Researcher: How does a nanobody grip a surface that mixes charged and polar side chains with nonpolar ones, spread over helices and a loop? That is the problem posed by the small subunit of exodeoxyribonuclease 7 from Bacillales.

Target sequence: MDKIELLTDDQINALAFEQAIERLENIVDRLESGNVPLEIAIDLFQEGMKLAKRCHKKLENIELKIETLLEEDGEIIKKPFEYEELHKE

Starting nanobody: QVQLVESGGGLVQAGGSLRLSCAASGRSISTYDMGWFRQAPGKEREFVAAIRWLGGSTYYADSVKGRFTISRDNAKNTVYLQMNSLKPEDTAVYYCAALLISTTDDFPEEYFDYWGQGTQVTVSS

Predicted starting complex, target first:
């Protein structure tokens, strides 16, 4: 059997940021190697898009936390990437 | 690109034990399925054991089940093969291999993307 095993949405959401990036790299490498049936390539591409969305969201949250900290003294906003009382998480 | 280097091979008497290590460098292997294959002189390379990155499920060839144990340590970027109750039939070059994308039910060697150069295990009677 040569069917690949894709990640579920729950599994994608549970990945650490670094693992999500690594998984995305694995998908790209597999697609670039060629010899991937079209339906499998579509499935891998769709998983890659979900992983990219998740990574993008984590980066946005980091950006918001940094902006909150840079405005804290002048704009009364939350603390930095130390996190524990930060914010909106 | 990941580089895989096996170590721990050697000469051992039947009934003995060896532990093989596969050190990875260049990239983290935390999201790779990892496997061990072996090739005896004059024979085709055969599957020995594999471990999935997600969930950590392990798989073994029937000829080694109960005697060999595969494990991984992602913090050290290393995979191990503990080989117990060794037999002369286990004599082979052992290869570590990495699979980028899991398959659903088996580990055909042609799907593995990266390979080490191998380490010799010789089991004497």
């Amino acid at each position: 059997m040569d069917k690949i095993e894709l990640l579920t949405d729950d599994q994608i959401n549970a990945l650490a940021f670094e693992q999500a990036i690594e998984r995305l790299e694995n998908i790209v490498d597999r697609l670039e190697s060629g010899n991937v049936p079209l339906e499998i390539a579509i499935d891998l591409f769709q998983e890659g898009m979900k992983l990219a969305k998740r990574c993008h969201k984590k980066l946005e949250n980091i950006e918001l936390k940094i902006e909150t900290l840079l405005e804290e003294d002048g704009e009364i906003i939350k603390k930095p990437f130390e996190y524990e009382e930060l914010h909106k998480e | 690109q990941v580089q895989l280097v096996e170590s721990g091979g050697g000469l051992v008497q039947a009934g003995g034990s060896l532990r093989l290590s596969c050190a990875a460098s260049g990239r983290s292997i935390s999201t790779y399925d990892m496997g061990w294959f072996r090739q005896a002189p004059g024979k085709e390379r055969e599957f020995v054991a594999a471990i999935r990155w997600l969930g950590g499920s392990t798989y073994y060839a029937d000829s080694v089940k109960g005697r060999f144990t595969i494990s991984r340590d992602n913090a050290k970027n290393t995979v191990y093969l503990q080989m117990n109750s060794l037999k002369p039939e286990d004599t082979a070059v052992y290869y570590c291999a990495a699979l980028l994308i899991s398959t659903t039910d088996d580990f055909p060697e042609e799907y593995f993307d990266y390979w080490g150069q191998g380490t010799q295990v010789t089991v004497s009677s």

Modeller: It has to pair polar groups while covering the greasy ones. Every structure and outcome here is computed, with no experiment behind it. Numbering runs sequentially along each chain, without an antibody scheme, and each mutant is built on the running best and compared with it.

Researcher: The first edit is T31P, in CDR1. The binder's T31 rests against the target's Q19 and E22 and hydrogen-bonds to its N26, partly through backbone.

Modeller: It is predicted to be very harmful, and no reliable binding pose emerges. Proline has neither a hydroxyl nor a backbone NH, so it probably cannot reproduce threonine's polar fit.

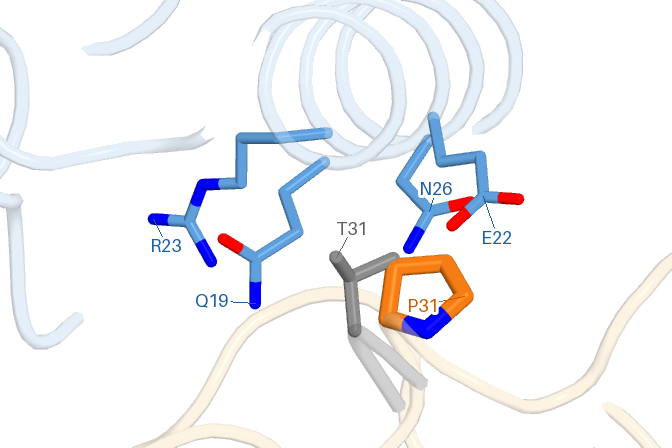
T31P beside the target's Q19, E22, R23 and N26, with the old side chain gray, the new one orange and target residues blue. Here and below, any dashes link polar atoms that lie close in one sampled model; a bond that most other predictions lack is treated as absent in the text.

Researcher: What about R52L in CDR2? The arginine only grazes the target's E5.

Modeller: That mutant comes out behind in the prediction. Leucine makes no lasting target contact, and the binder's T104 loses its backbone hydrogen bond to the target's K3. The arginine may offer useful charge near E5 or help support CDR3.

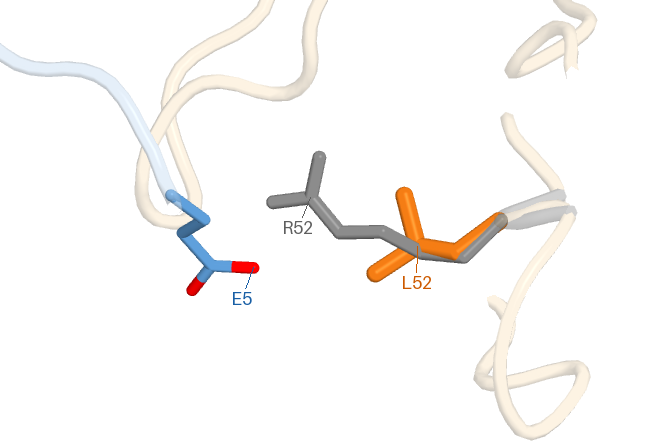
R52L with the target's E5.

Researcher: And T31F, replacing the threonine that meets the target's Q19, E22 and N26?

Modeller: It is predicted to bind far worse, with no dependable placement on the target. The ring is bulky and lacks a hydroxyl. Taken with proline, it suggests a snug spot suited to a small polar residue.

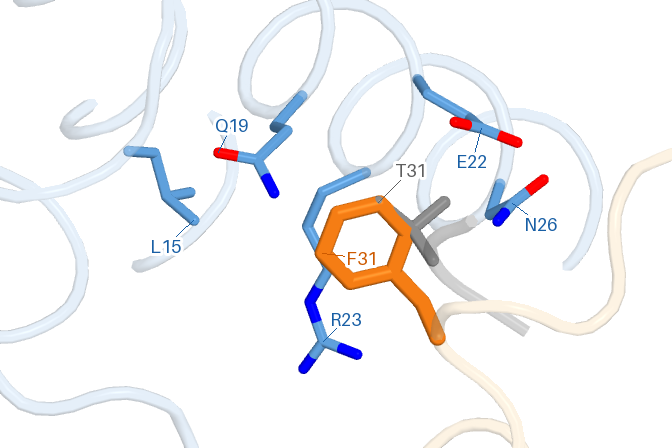
T31F near the target's L15, Q19, E22, R23 and N26.

Researcher: Next is T31R+L54Y+D113R. Besides that same threonine, it replaces L54 in CDR2, which lies against the target's Q11, and D113 in CDR3, which brushes the target's R30.

Modeller: This falls far behind in the prediction, and the pose is uncertain. Losing T31 could be enough, and an arginine near the target's R30 might be repelled, but the three effects cannot be separated.

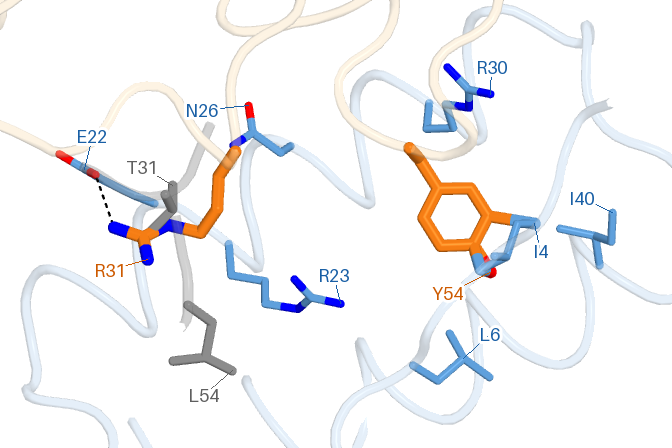
T31R+L54Y, with target residues including E22, R23, N26 and R30.

Researcher: How does S28P fare? This CDR1 serine hydrogen-bonds to the target's E22.

Modeller: The edit is predicted to be harmful. Proline still touches E22 but cannot donate a hydrogen bond, which likely leaves the carboxylate less well satisfied.

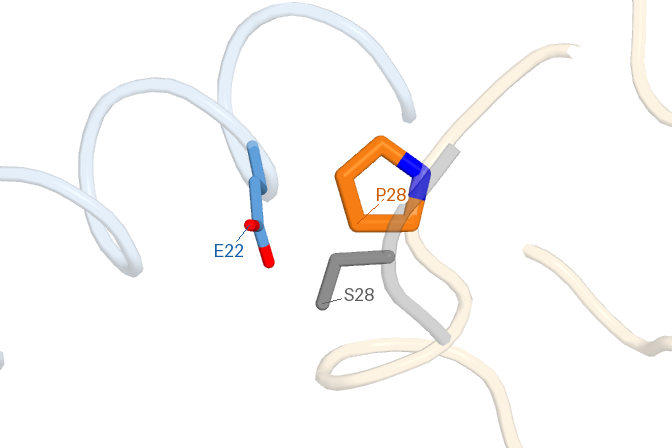
S28P with the target's E22.

Researcher: Consider R27P+L100N+D105G. In CDR1, R27 forms salt bridges with the target's E25 and D29 and a hydrogen bond with its N26. In CDR3, L100 leans on that N26, while D105 has no regular target partner.

Modeller: The mutant is predicted to bind worse. N100 touches the target's N26 and hydrogen-bonds to it and R30, but P27 and G105 hold nothing steadily. The lost salt bridges may outweigh the new bonds, though no edit is isolated.

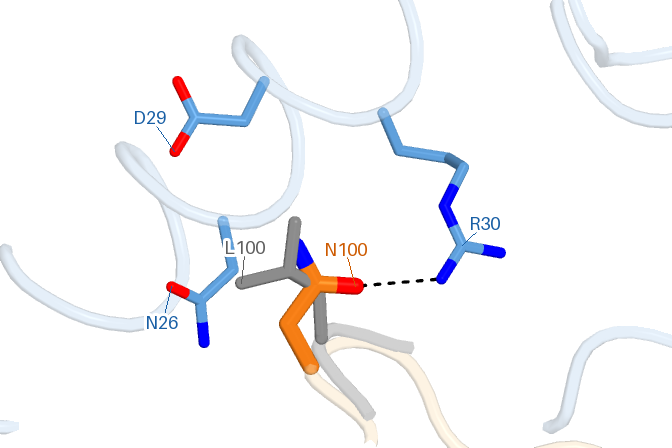
L100N among the target's N26, D29 and R30.

Researcher: What of T104P in CDR3? The threonine hydrogen-bonds to the backbone of the target's K3 and sits against K3 and E5.

Modeller: It comes out ahead in the prediction and becomes the running best. Proline gives up those hydrogen bonds but nestles against the target's K3, I4 and E5. Its ring may stiffen CDR3 in a shape that fits this loop, repaying the lost bonds.

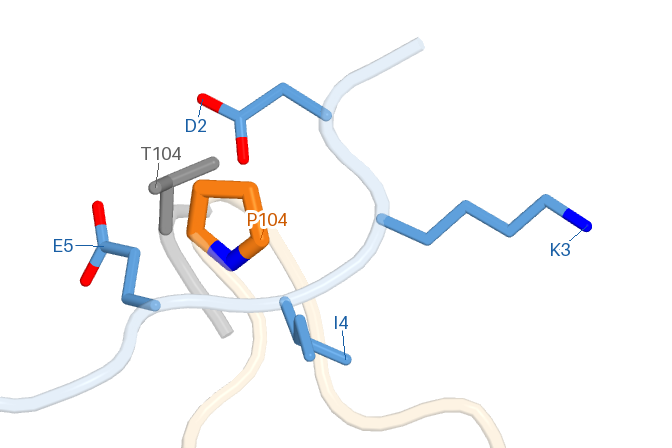
T104P, with the old binder laid onto the new pose, beside the target's D2, K3, I4 and E5.

Researcher: Now R27K+Y32W+T103V. R27 pairs with the target's E25 and D29, Y32 in CDR1 lies against its N26, and T103 in CDR3 skims its K3.

Modeller: Together they are predicted to be helpful, and all three are carried forward. K27 keeps the D29 salt bridge and hydrogen-bonds to N26, W32 still covers N26, and V103 lightly touches K3 and E5. The binder's T31 also trades its contacts with the target's R23 for packing against E22. Keeping a positive charge by D29 makes chemical sense, but no single edit can take the credit.

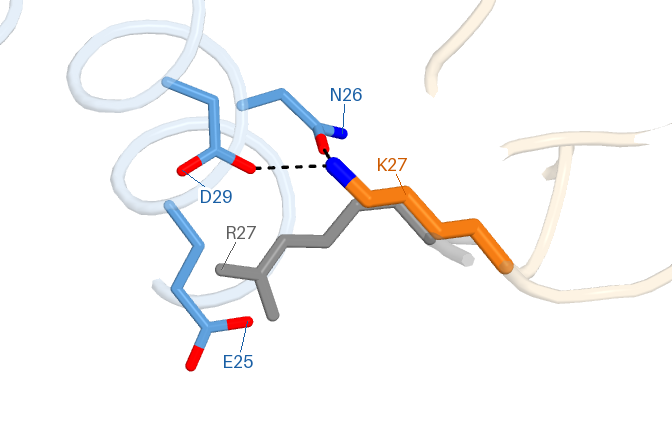
R27K with the target's E25, N26 and D29.

Researcher: What does L54I do, where leucine meets the target's Q11?

Modeller: It is predicted to be harmless, with no real gain, so leucine stays. Isoleucine touches the target's L7 as well as Q11. Similar size and greasiness probably make the two interchangeable.

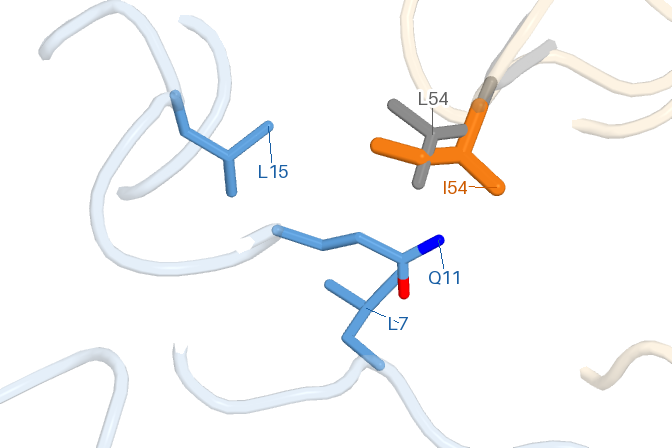
L54I near the target's L7, Q11 and L15.

Researcher: And L54K, at that same contact with the target's Q11?

Modeller: Predicted binding is far worse. Lysine still lies against Q11, so the contacts alone do not explain it. One possibility is that a charge is costly beside the target's nonpolar L7 and L15, which leucine and isoleucine would both suit.

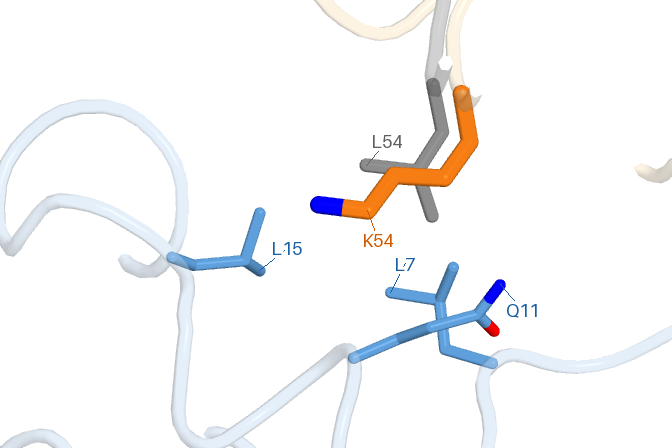
L54K near the target's L7, Q11 and L15.

Researcher: Take S30Y in CDR1. The binder's S30 hydrogen-bonds to the target's E22.

Modeller: The prediction puts it behind. Tyrosine rests on the target's Q19, and the bond to E22 is gone. Its hydroxyl probably sits too far from the backbone to do serine's job.

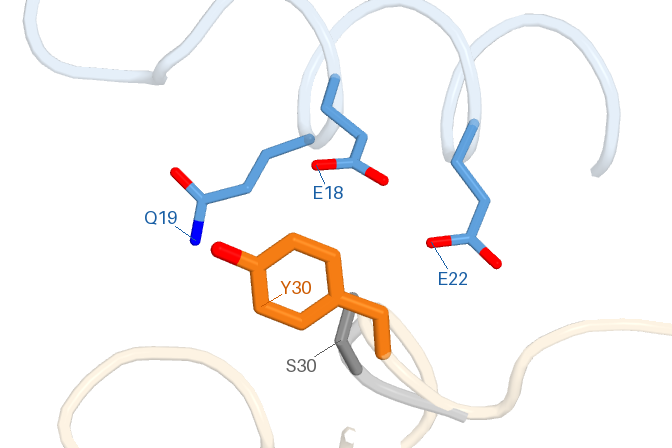
S30Y beside the target's E18, Q19 and E22.

Researcher: What about S102T in CDR3? The serine makes a backbone-to-backbone hydrogen bond with the target's E5.

Modeller: That is predicted to be very harmful. Threonine keeps the bond and adds packing against E5, while the binder's T31, L100 and I101 pick up contacts with the target's R23, I27 and I40, respectively. However, the binder's P104 comes away from the target's I4 and E5. The extra methyl may shift CDR3 out of its fit.

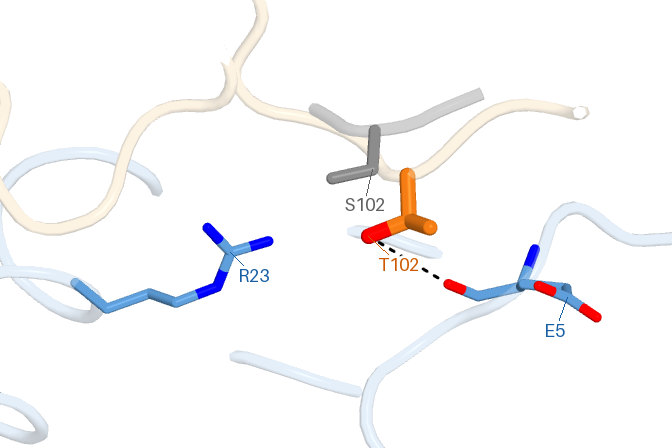
S102T with the target's E5 and R23.

Researcher: And S102P, replacing the same backbone partner of the target's E5?

Modeller: It is predicted to bind worse, though the drop is smaller than with threonine. The backbone bond survives, and the binder's V103 settles against the target's K3. These contacts do not account for the loss; perhaps serine's small size and freedom suit the loop better than either substitute.

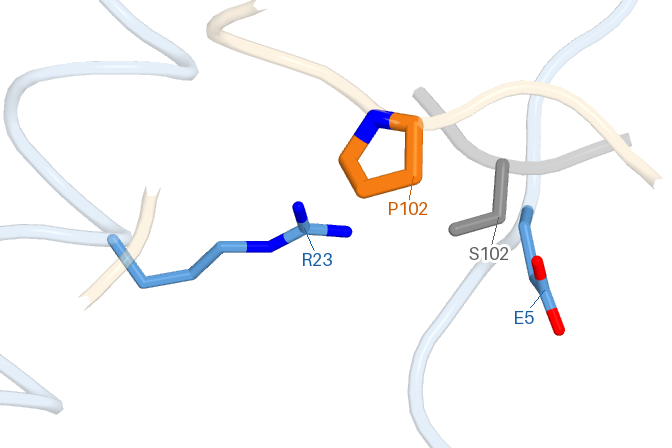
S102P with the target's E5 and R23.

Researcher: Then comes W32M. The binder's tryptophan lies against the target's N26.

Modeller: This mutant is predicted to bind better and takes over as the running best. Methionine only just reaches N26, while the binder's L100 gains contact with the target's D29. A slimmer, flexible side chain may give CDR3 room to settle against the helix.

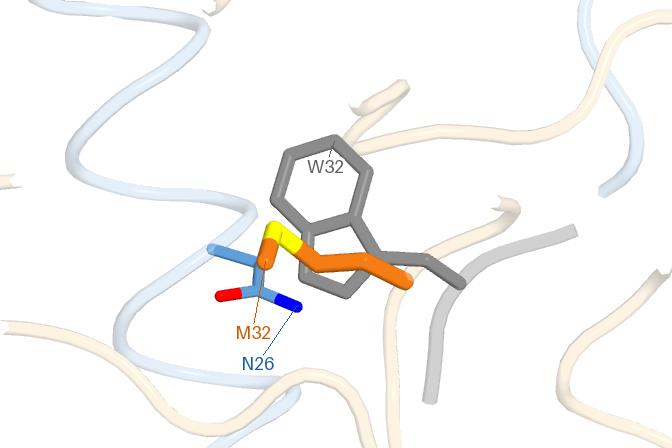
W32M with the target's N26.

Researcher: How about S30K+L54S+D113Y? The binder's S30 bonds to the target's E22, L54 touches its Q11, and D113 now forms a salt bridge with its R30.

Modeller: The combination lands far behind in the prediction, without a trustworthy pose. It removes a short hydrogen-bond donor, a nonpolar contact and a charge pair at once. Any of them could matter.

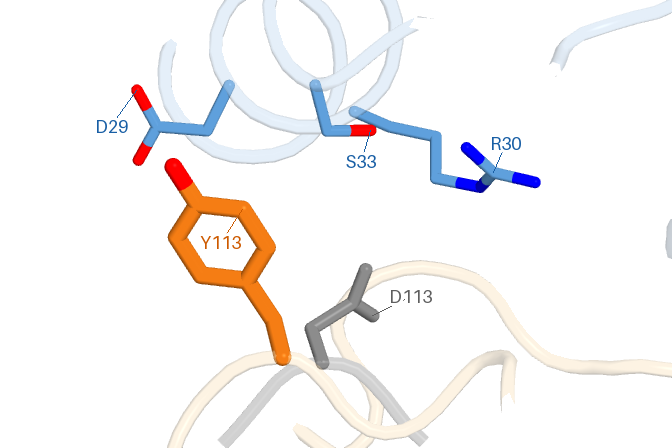
D113Y near the target's D29, R30 and S33.

Researcher: Consider W53L+I101K+S102I. In CDR2, W53 covers the target's L7 and L15. In CDR3, I101 sits among its I4, I27, R30 and L44, and S102 bonds to the backbone of its E5.

Modeller: These are predicted to be very harmful together, and the complex cannot be placed with confidence. Lysine would bring charge into a largely nonpolar pocket beside an arginine, leucine covers less than tryptophan, and isoleucine branches like threonine at 102. All are plausible causes, but their shares are unknown.

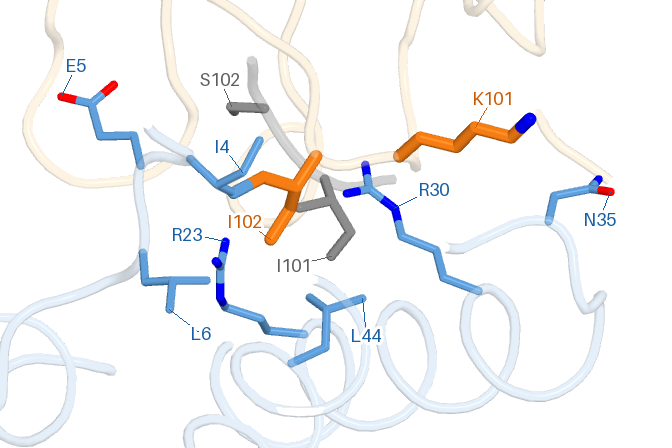
I101K+S102I, with target residues including I4, E5, R30 and L44.

Researcher: What happens with P104Y? The proline fits against the target's K3, I4 and E5.

Modeller: It is predicted to bind far worse. Tyrosine contacts the target's D2 and K3 instead. The binder's L100 loses touch with the target's R30, and its Y111 loses a hydrogen bond to the backbone of the target's D2. A large ring without proline's constraint probably unsettles CDR3 more widely.

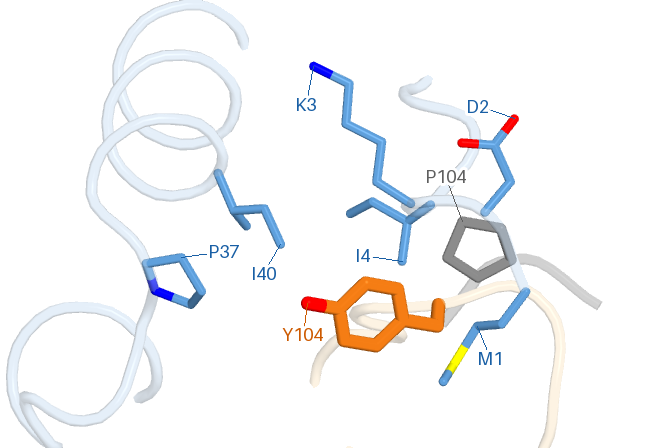
P104Y, with the old binder laid onto the new pose, and target residues including D2, K3 and I4.

Researcher: Which design is best overall?

Modeller: The one carrying R27K+Y32M+T103V+T104P. It is predicted to bind far better than the start, and its modelled interface is confident.

Final nanobody: QVQLVESGGGLVQAGGSLRLSCAASGKSISTMDMGWFRQAPGKEREFVAAIRWLGGSTYYADSVKGRFTISRDNAKNTVYLQMNSLKPEDTAVYYCAALLISVPDDFPEEYFDYWGQGTQVTVSS

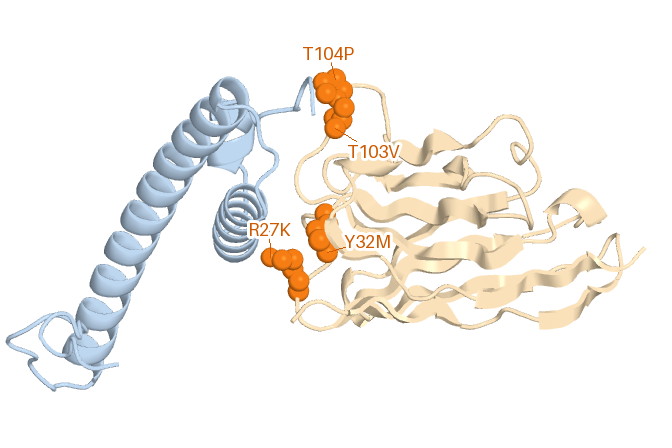
The whole final complex, with the target pale blue, the binder pale orange and side chains that differ from the start as orange spheres.

Researcher: So what does this target want from a binder?

Modeller: Along the helix, the predictions favor small polar residues in CDR1: serines at 28 and 30 near the target's E22, and T31 bonding to its N26. They favor a positive side chain at 27 facing the target's D29, and methionine over tryptophan at 32.

The nonpolar contacts come from the binder's W53 over the target's L7 and L15, leucine or isoleucine at 54, and I101 in the pocket lined by the target's I4, I27 and L44. The binder's L100 lies along the helix, and its D113 pairs with the target's R30. Positions 53, 100, 101 and 113 are only changed in groups, so their preferences are less certain.

Against the target's N-terminal loop, the predictions favor serine at 102 and compact proline at 104, with the binder's Y111 bonding to the backbone of the target's M1 and D2 and its R52 retained nearby. They disfavor proline at 28, 31 or 102, aromatic bulk at 30, 31 or 104, lysine at 54, and even an added methyl at 102.